# Reshaping a nanobody's CDR3 loop against a CoA-binding domain protein

The target was a CoA-binding domain-containing protein from Flavobacteriaceae.

Target sequence (possibly one domain of the protein): MINVHTVSLYLSPHRQQEYYNYIIELKPQRVLFNPGTENPEFSQLLTSSRIWWENACTIVLLSTNQYQT

Starting nanobody, numbered sequentially along the chain: EVQLLESGGGLVQAGDSLRLSCAASGRTSSINDVGWFRQAPGKEREFVAAINWSGGSTYYADSVKGRFTISRDNAKNTVYLQMNSLKPEDTAIYYCAATPPIAVTGRGNERVYAYWGQGTQVTVSS

A model of the two together, with the target as the first chain:
């Protein structure tokens, strides 16, 4: 089974709610909250599901070679 | 809800071309990528091609590069798979699938696709 490494969120916190289960069931190694998408409720759910998360800009991570392939 | 409907399958001979269509309806703003998967009898479903809904970037499995072309018609909310130089090993049920508006790595991974069509049969005889 091929695992998903990174999920990058560009949705507002309200719009994220319908995708909580979809994202958690993917069991990604990391969820990124891009600027304006930070969501303490979802972050707590991810932590409880043992999924790493961080608040970071995907474009900045890519341009500094920190996004991973 | 997003609904996907495939069409254009059929019986063709090796070397022929065929174009599959995937018509998207419903909440099409909830789509990031549209992809094609295929499943031959007794085999696991495999990735064929994908196109980014808004930007038009395309991705292909190695087995179809140079023979298949994925495209999108903006006016019709439809994605096409042009299949040229068909071979008997291309025989399969072809499924259209779409990812939600969530950016994920691994668009060849069927697990990231949340919306699926019912499939259309393509049979390539020698």
């Amino acid at each position: 089974m091929i695992n998903v490494h990174t999920v990058s969120l560009y949705l507002s916190p309200h719009r994220q709610q319908e995708y909580y289960n979809y994202i958690i069931e993917l069991k990604p190694q990391r969820v990124l909250f891009n600027p304006g998408t930070e969501n303490p409720e979802f972050s707590q759910l991810l932590t409880s599901s043992r999924i790493w998360w961080e608040n970071a800009c995907t474009i900045v991570l890519l341009s500094t070679n920190q996004y991973q392939t | 809800e997003v609904q996907l409907l495939e069409s254009g399958g059929g019986l063709v001979q090796a070397g022929d071309s065929l174009r599959l269509s995937c018509a998207a309806s419903g909440r099409t703003s909830s789509i990031n990528d549209v992809g094609w998967f295929r499943q031959a009898p007794g085999k696991e479903r495999e990735f064929v091609a994908a196109i980014n809904w808004s930007g038009g970037s395309t991705y292909y499995a190695d087995s179809v590069k140079g023979r298949f072309t994925i495209s999108r018609d903006n006016a019709k909310n439809t994605v096409y798979l042009q299949m040229n130089s068909l071979k008997p090993e291309d025989t399969a049920i072809y499924y259209c699938a779409a990812t939600p508006p969530i950016a994920v790595t691994g668009r060849g991974n069927e697990r990231v696709y949340a919306y699926w069509g019912q499939g259309t049969q393509v049979t390539v005889s020698s």

All structures and binding effects here were computed rather than measured, and they may be mistaken.

## The prolines beside the target's Tyr19

The first mutant changed the binder's proline 101 to leucine. This proline, in the CDR3 loop, rested against Tyr19 on a target helix. Bearing the leucine, the nanobody was predicted to bind less strongly than the starting design, which remained the current lead. The mutant had no reliable docked structure, so there were no new contacts to inspect. Leucine is also hydrophobic, but it lacks the ring that restrains proline's backbone, and that restraint may have mattered.

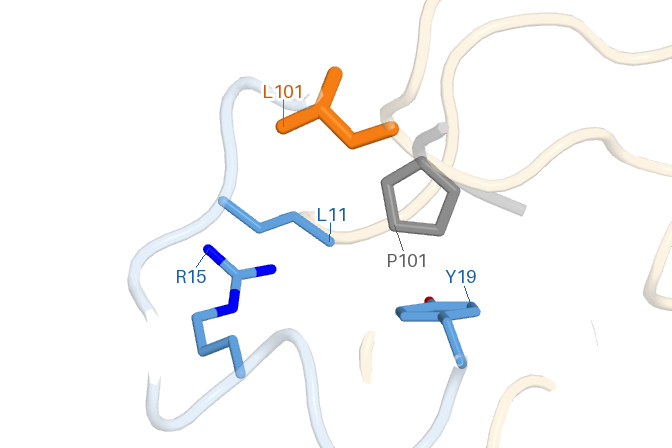
Proline 101 to leucine near the target's Leu11, Arg15 and Tyr19, with the old side chain in gray, the new one in orange and target residues in blue. Each close-up shows one of several predicted models, with close polar atoms joined by dashes; the discussion ignores those that don't recur across predictions.

Next came the neighboring proline 100 to glycine. Pro100 lay against two of the target's helical aromatics, Tyr19 and Tyr22. Introducing glycine lowered the predicted affinity, and the binder's placement became uncertain. Proline rings stack well on aromatic faces, whereas glycine offers no side chain and much more backbone freedom, so the mutation probably cost both contact surface and loop shape.

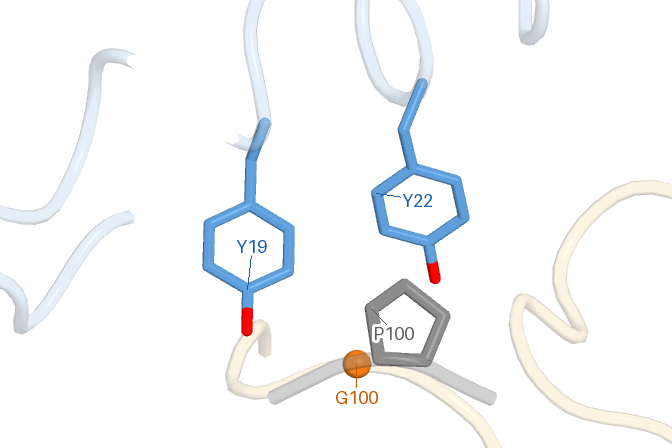
Proline 100 to glycine, with the target's Tyr19 and Tyr22.

The third mutant took proline 101 to serine, putting a small polar residue where the ring had met the target's Tyr19. Against the current lead, the predicted advantage went to the lead. Again no dependable pose emerged. With a small polar replacement faring much like a larger greasy one, the loss of proline itself looked like the common cause.

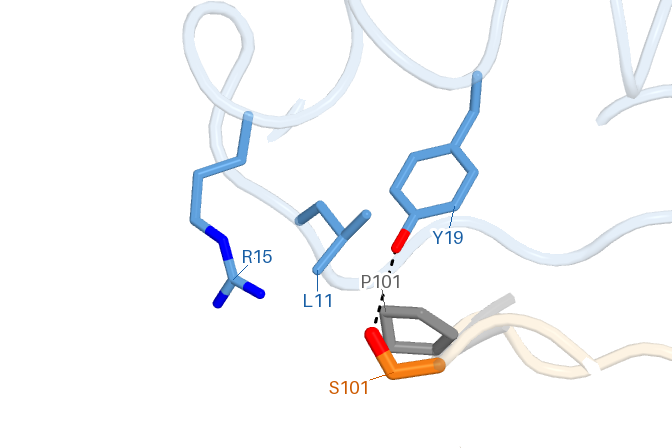
Proline 101 to serine, with the target's Leu11, Arg15 and Tyr19.

## Between the target's strand and helix

Further along CDR3, valine 104 was changed to threonine. The valine had touched Val4 in a target loop and Val7 in the strand that follows. The computed call for this mutation was that binding went up, and the mutant became the current lead.

Thr104 kept the contact with Val4 and let go of Val7. Meanwhile its neighbor in the binder, Thr105, gained a hydrogen bond to the backbone of the target's Thr6 and settled against Thr6 and Tyr67. Threonine has nearly the shape of valine, with a hydroxyl in place of one methyl. That small difference may have let the loop lie better along the strand, so that the benefit appeared one residue away.

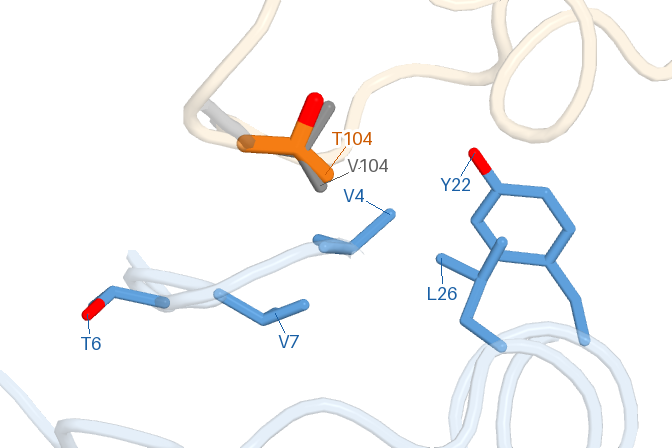
Valine 104 to threonine, with the target's Val4, Thr6, Val7, Tyr22 and Leu26.

With Thr104 in place, the next mutation was proline 100 to tyrosine, at the spot that nestled against the target's Tyr19 and Tyr22. Predicted binding weakened sharply relative to the current lead, and the complex could not be modelled with confidence. Aromatic rings often pair well, but a tyrosine here may have been too bulky, and like glycine it gave up proline's hold on the backbone.

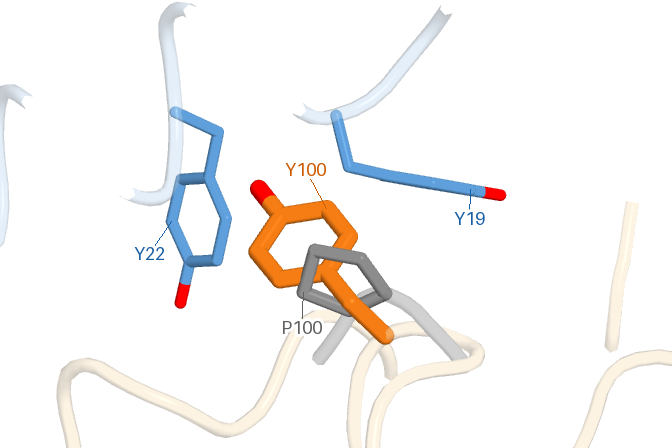
Proline 100 to tyrosine, with the target's Tyr19 and Tyr22.

Another mutant replaced the binder's other ring against Tyr19, changing proline 101 to valine. With this mutation applied, binding was expected to be greatly reduced. No trustworthy pose was found. Valine is compact and nonpolar, so the result suggested that roughly matching proline's size and greasiness was not enough.

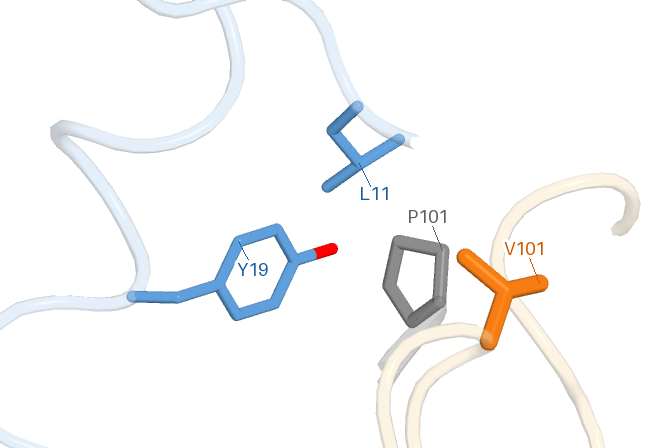
Proline 101 to valine, with the target's Leu11 and Tyr19.

## Along the target's N-terminal stretch

Two CDR3 mutations then came together: threonine 105 to aspartate and asparagine 109 to serine. Thr105 had hydrogen-bonded to the backbone of the target's His5 and Thr6, paired its own backbone with Thr6, and leaned on Thr6 and Tyr67. Asn109 had touched the target's Ile2 and hydrogen-bonded to its backbone. Bearing both substitutions, the nanobody was predicted to bind more strongly, and it took over as the current lead.

Asp105 preserved the hydrogen bonds but now rested against His5 instead of Thr6 and Tyr67. Ser109 did what the asparagine had done, while the binder's Arg111 lost a hydrogen bond to the Ile2 backbone. Short polar side chains suit exposed backbone, and a carboxylate is a good acceptor for backbone NH groups. Still, the contacts did not clearly explain the gain, and neither mutation could be credited alone.

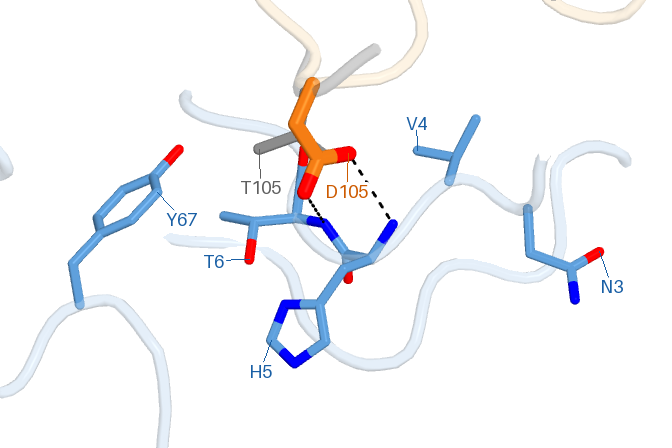
Threonine 105 to aspartate, with the target's Asn3, Val4, His5, Thr6 and Tyr67.

The following mutant combined aspartate 105 to proline with arginine 111 to histidine. Asp105 held the backbone of the target's His5 and Thr6, while Arg111 lay along the target's helical Leu26 and hydrogen-bonded to its backbone. Introducing the pair lowered the predicted affinity steeply and left no convincing pose. Proline has neither a backbone NH nor a polar side chain, so it plausibly disrupted the bonding at 105, though the histidine may have contributed too.

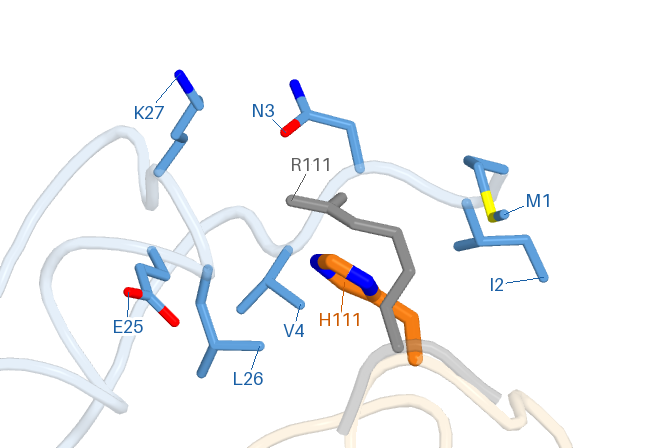
Arginine 111 to histidine, with the target's Met1 to Val4 and Glu25 to Lys27.

## Tyr19 and Leu26, along the target's helix

Proline 101 to methionine was then paired with arginine 111 to threonine. The first altered the contact with the target's Tyr19, and the second the contact and hydrogen bond with Leu26. Set against the current lead, this mutant was at a large predicted disadvantage. Its position on the target was unresolved, and this result alone could not say which mutation was responsible.

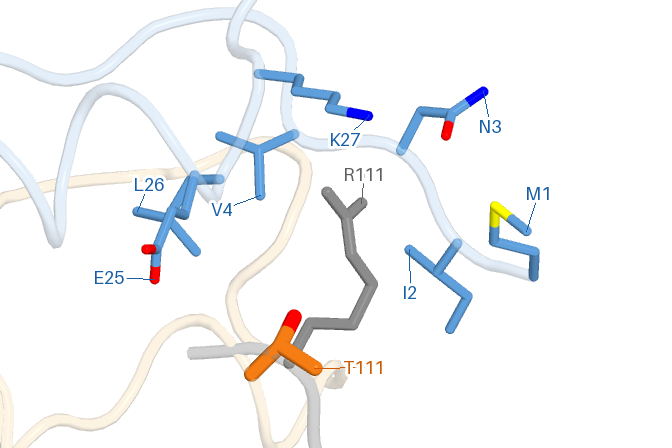
Arginine 111 to threonine, with the target's Met1 to Val4 and Glu25 to Lys27.

Proline 101 to methionine was also tested by itself, replacing the ring beside Tyr19 while leaving Arg111 alone. The call was that predicted binding fell a long way, once more without a credible pose. Methionine was therefore enough to produce a drop like the double mutant's. Leucine, serine, valine and methionine had all fallen short here, which pointed to a need for proline's particular geometry.

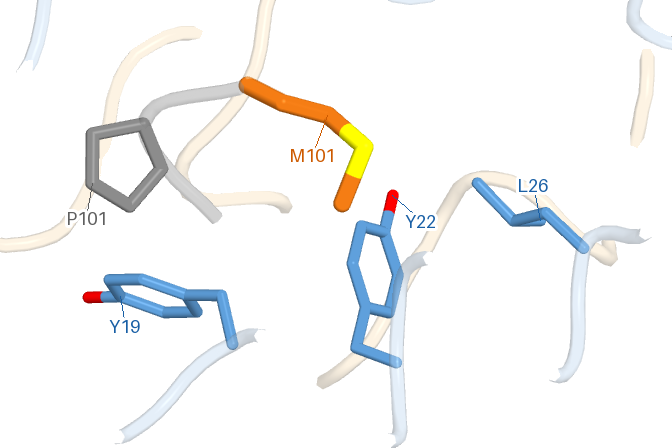
Proline 101 to methionine, with the mutant laid onto the earlier design's pose beside the target's Tyr19, Tyr22 and Leu26.

## The contacts with Ile2 and Leu26

The next mutant carried serine 109 to alanine and arginine 111 to asparagine. Ser109 had been touching the target's Ile2 and bonding to its backbone, and Arg111 had been doing the same with Leu26. For this pair, computed binding was weaker than the current lead's.

The nanobody moved to a different pose. Ala109 only grazed the target's Ile59 and Leu62, and Asn111 found no consistent partner. The binder's Asn32 and Asp33 now met Tyr10, and its Phe47 met Ile59. Gone were the salt bridge from Arg27 in CDR1 to the target's Glu18 and the contacts of Pro100 with Tyr19 and Tyr22. Losing the serine hydroxyl may have released an anchor, although the two mutations were not separated.

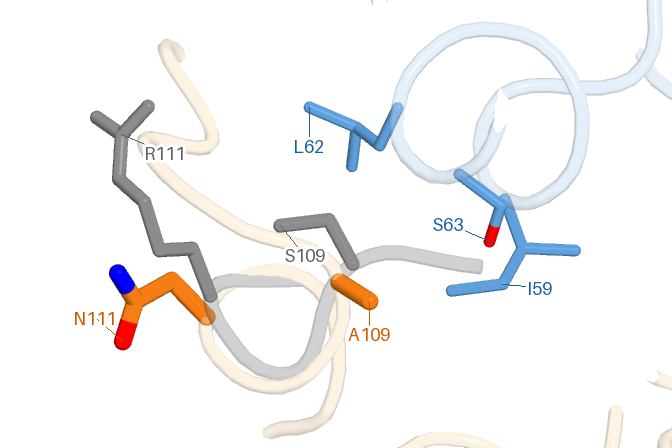
Arginine 111 to asparagine and serine 109 to alanine, with the old binder laid onto the new pose near the target's Ile59, Leu62 and Ser63.

A single mutation followed, serine 109 to glycine, removing the side chain that sat against the target's Ile2. With glycine there, predicted binding was much reduced. The pose shifted in a similar way: Gly109 merely brushed Leu62 and Tyr67, the same new contacts with Tyr10 and Ile59 appeared, and Arg27 and Pro100 again lost their partners.

A change at 109 alone could thus dislodge the modelled binder. Asparagine and serine had both held the Ile2 backbone, while alanine and glycine had not, suggesting that a side chain able to hydrogen-bond helped pin the loop.

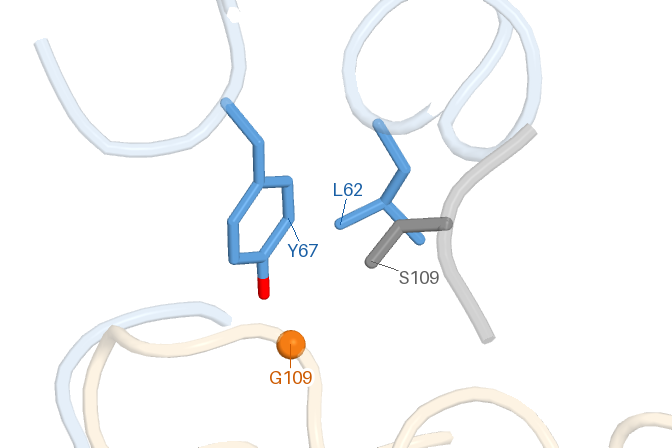
Serine 109 to glycine, with the old binder laid onto the new pose near the target's Leu62 and Tyr67.

Arginine 111 to threonine was then made alone, shortening the side chain that reached the target's Leu26 and its backbone. Bearing the threonine, the nanobody was predicted to bind about as strongly as before, and the current lead kept its arginine. Thr111 made only glancing contact with Met1 and Leu26. The arginine's charge and hydrogen bond were apparently dispensable, which further implicated methionine 101 in the earlier double mutant.

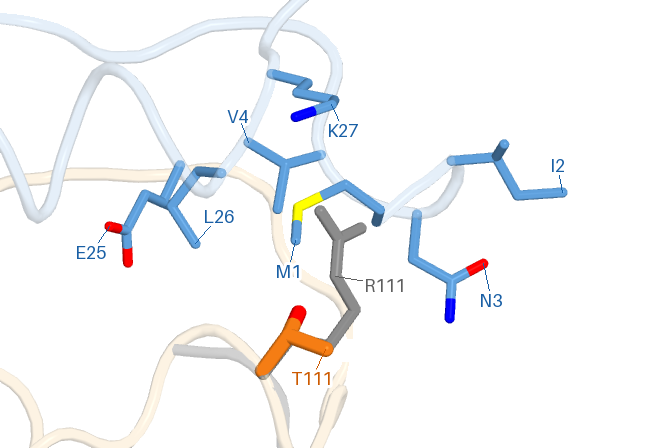
Arginine 111 to threonine as a single mutation, with the target's Met1 to Val4 and Glu25 to Lys27.

## The strand edge at Ser8

Next was alanine 103 to glutamate. The alanine formed a backbone-to-backbone hydrogen bond with Ser8 in the target's strand and touched Tyr10 in the loop beyond. Introducing glutamate raised the predicted affinity, and this mutant became the current lead.

Glu103 had the same partners as the alanine, and no new salt bridge appeared, so the contacts left the gain unexplained. The longer side chain may have covered more of Tyr10 while keeping its charge in water.

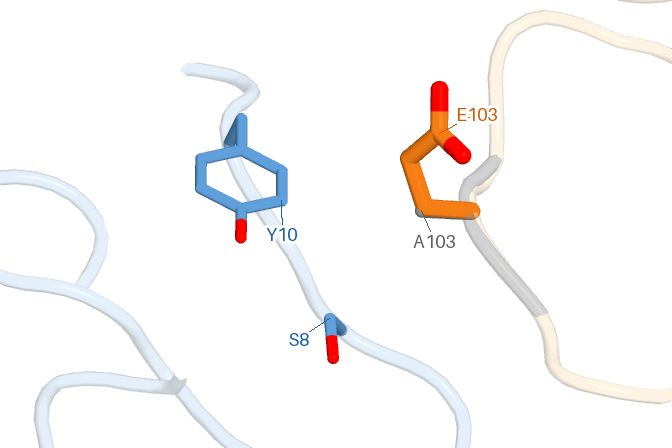
Alanine 103 to glutamate, with the target's Ser8 and Tyr10.

## The helical face from Tyr19 to Leu26

On that background, proline 100 to leucine was combined with arginine 111 to leucine. The proline had rested on the target's Tyr19 and Tyr22, and the arginine on Leu26. In the predicted comparison, the current lead won by a wide margin, and the mutant lacked a well-defined pose. The earlier results at 100 made the lost proline the likelier cause, but neither leucine was tested alone.

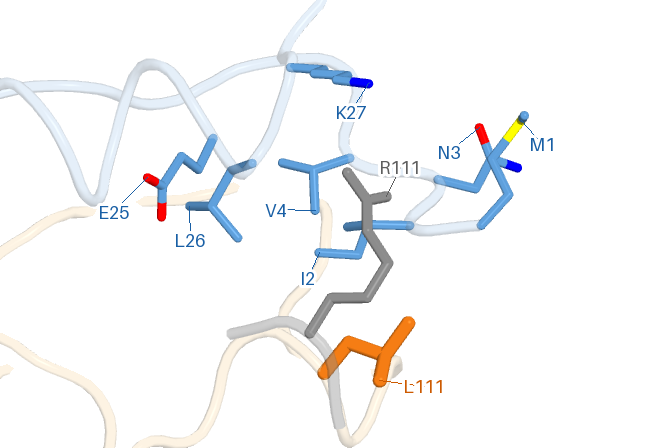
Arginine 111 to leucine, with the target's Met1 to Val4 and Glu25 to Lys27.

Another mutant changed arginine 111 to proline, again at the residue that touched and hydrogen-bonded to the target's Leu26. Here the computed call was that binding went far down, with no reliable placement on the target. Since threonine had been tolerated, the missing arginine was an unlikely explanation. Proline more probably distorted the backbone next to the binder's Val112, whose own backbone hydrogen-bonded to the target's Tyr22.

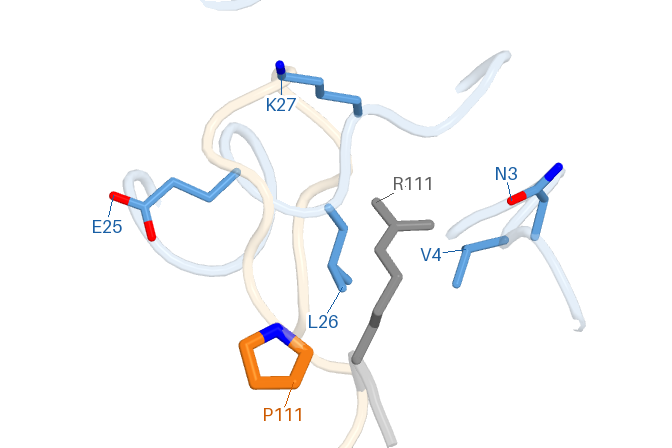
Arginine 111 to proline, with the mutant laid onto the earlier design's pose beside the target's Asn3, Val4, Glu25, Leu26 and Lys27.

Isoleucine 102 to leucine was made together with aspartate 105 to glycine. Ile102 sat among the target's Tyr19, Tyr22 and Ile23, while Asp105 touched His5 and bonded to the backbone of His5 and Thr6. Predicted binding was greatly weakened relative to the current lead.

Leu102 kept the isoleucine's partners and added Val7 and Leu11, as the binder's Pro101 reached Leu11 and Glu103 pressed on Ser8. However, Gly105 only skimmed Val4 and Thr6, Thr104 lost Val4, and the binder's Arg27 came close to the target's like-charged Arg15. The lost hydrogen bonds at 105 may have outweighed the extra packing, though the mutations' separate effects remained unknown.

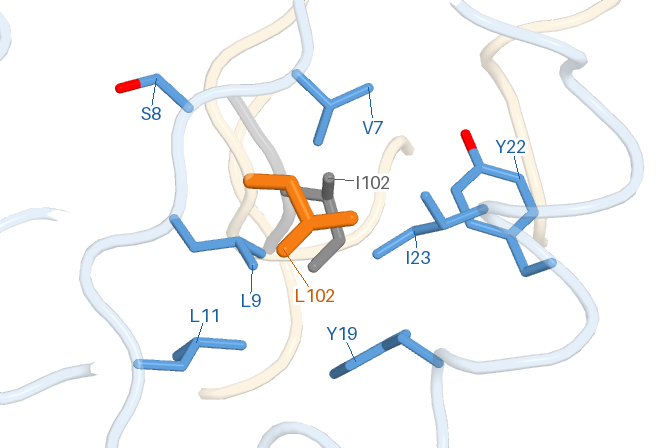
Isoleucine 102 to leucine, with the target's Val7, Ser8, Leu9, Leu11, Tyr19, Tyr22 and Ile23.

## What this target wants from a binder

The best design carried four mutations: valine 104 to threonine, threonine 105 to aspartate, asparagine 109 to serine and alanine 103 to glutamate. It was predicted to bind far better than the starting nanobody, with moderate confidence in the modelled interface.

Final sequence: EVQLLESGGGLVQAGDSLRLSCAASGRTSSINDVGWFRQAPGKEREFVAAINWSGGSTYYADSVKGRFTISRDNAKNTVYLQMNSLKPEDTAIYYCAATPPIETDGRGSERVYAYWGQGTQVTVSS

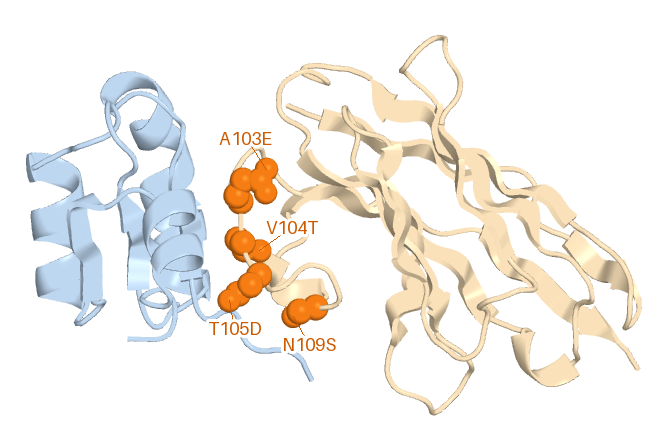
The whole final complex, with the target in pale blue, the binder in pale orange and side chains that differ from the start as orange spheres.

The predictions favored a CDR3 that was rigid and nonpolar against the target's helix. Pro100 and Pro101 covered Tyr19, and every mutant lacking either fared worse. Ile102 lay among Tyr19, Tyr22 and Ile23, with Val112 and Ala114 also meeting Tyr22 and Arg27 forming a salt bridge with Glu18.

Along the target's N-terminal stretch and strand, they favored polar residues and hydrogen bonds to the backbone. Glu103 paired with Ser8 and touched Tyr10, Thr104 sat against Val4, Asp105 held His5 and Thr6, and Ser109 anchored Ile2. Position 111, beside Leu26, accepted either arginine or threonine.

The predictions argued against replacing either proline, removing the hydrogen-bonding side chain at 109, or putting proline at 111. Glycine and proline at 105 also looked unfavorable, although each was seen only alongside another mutation.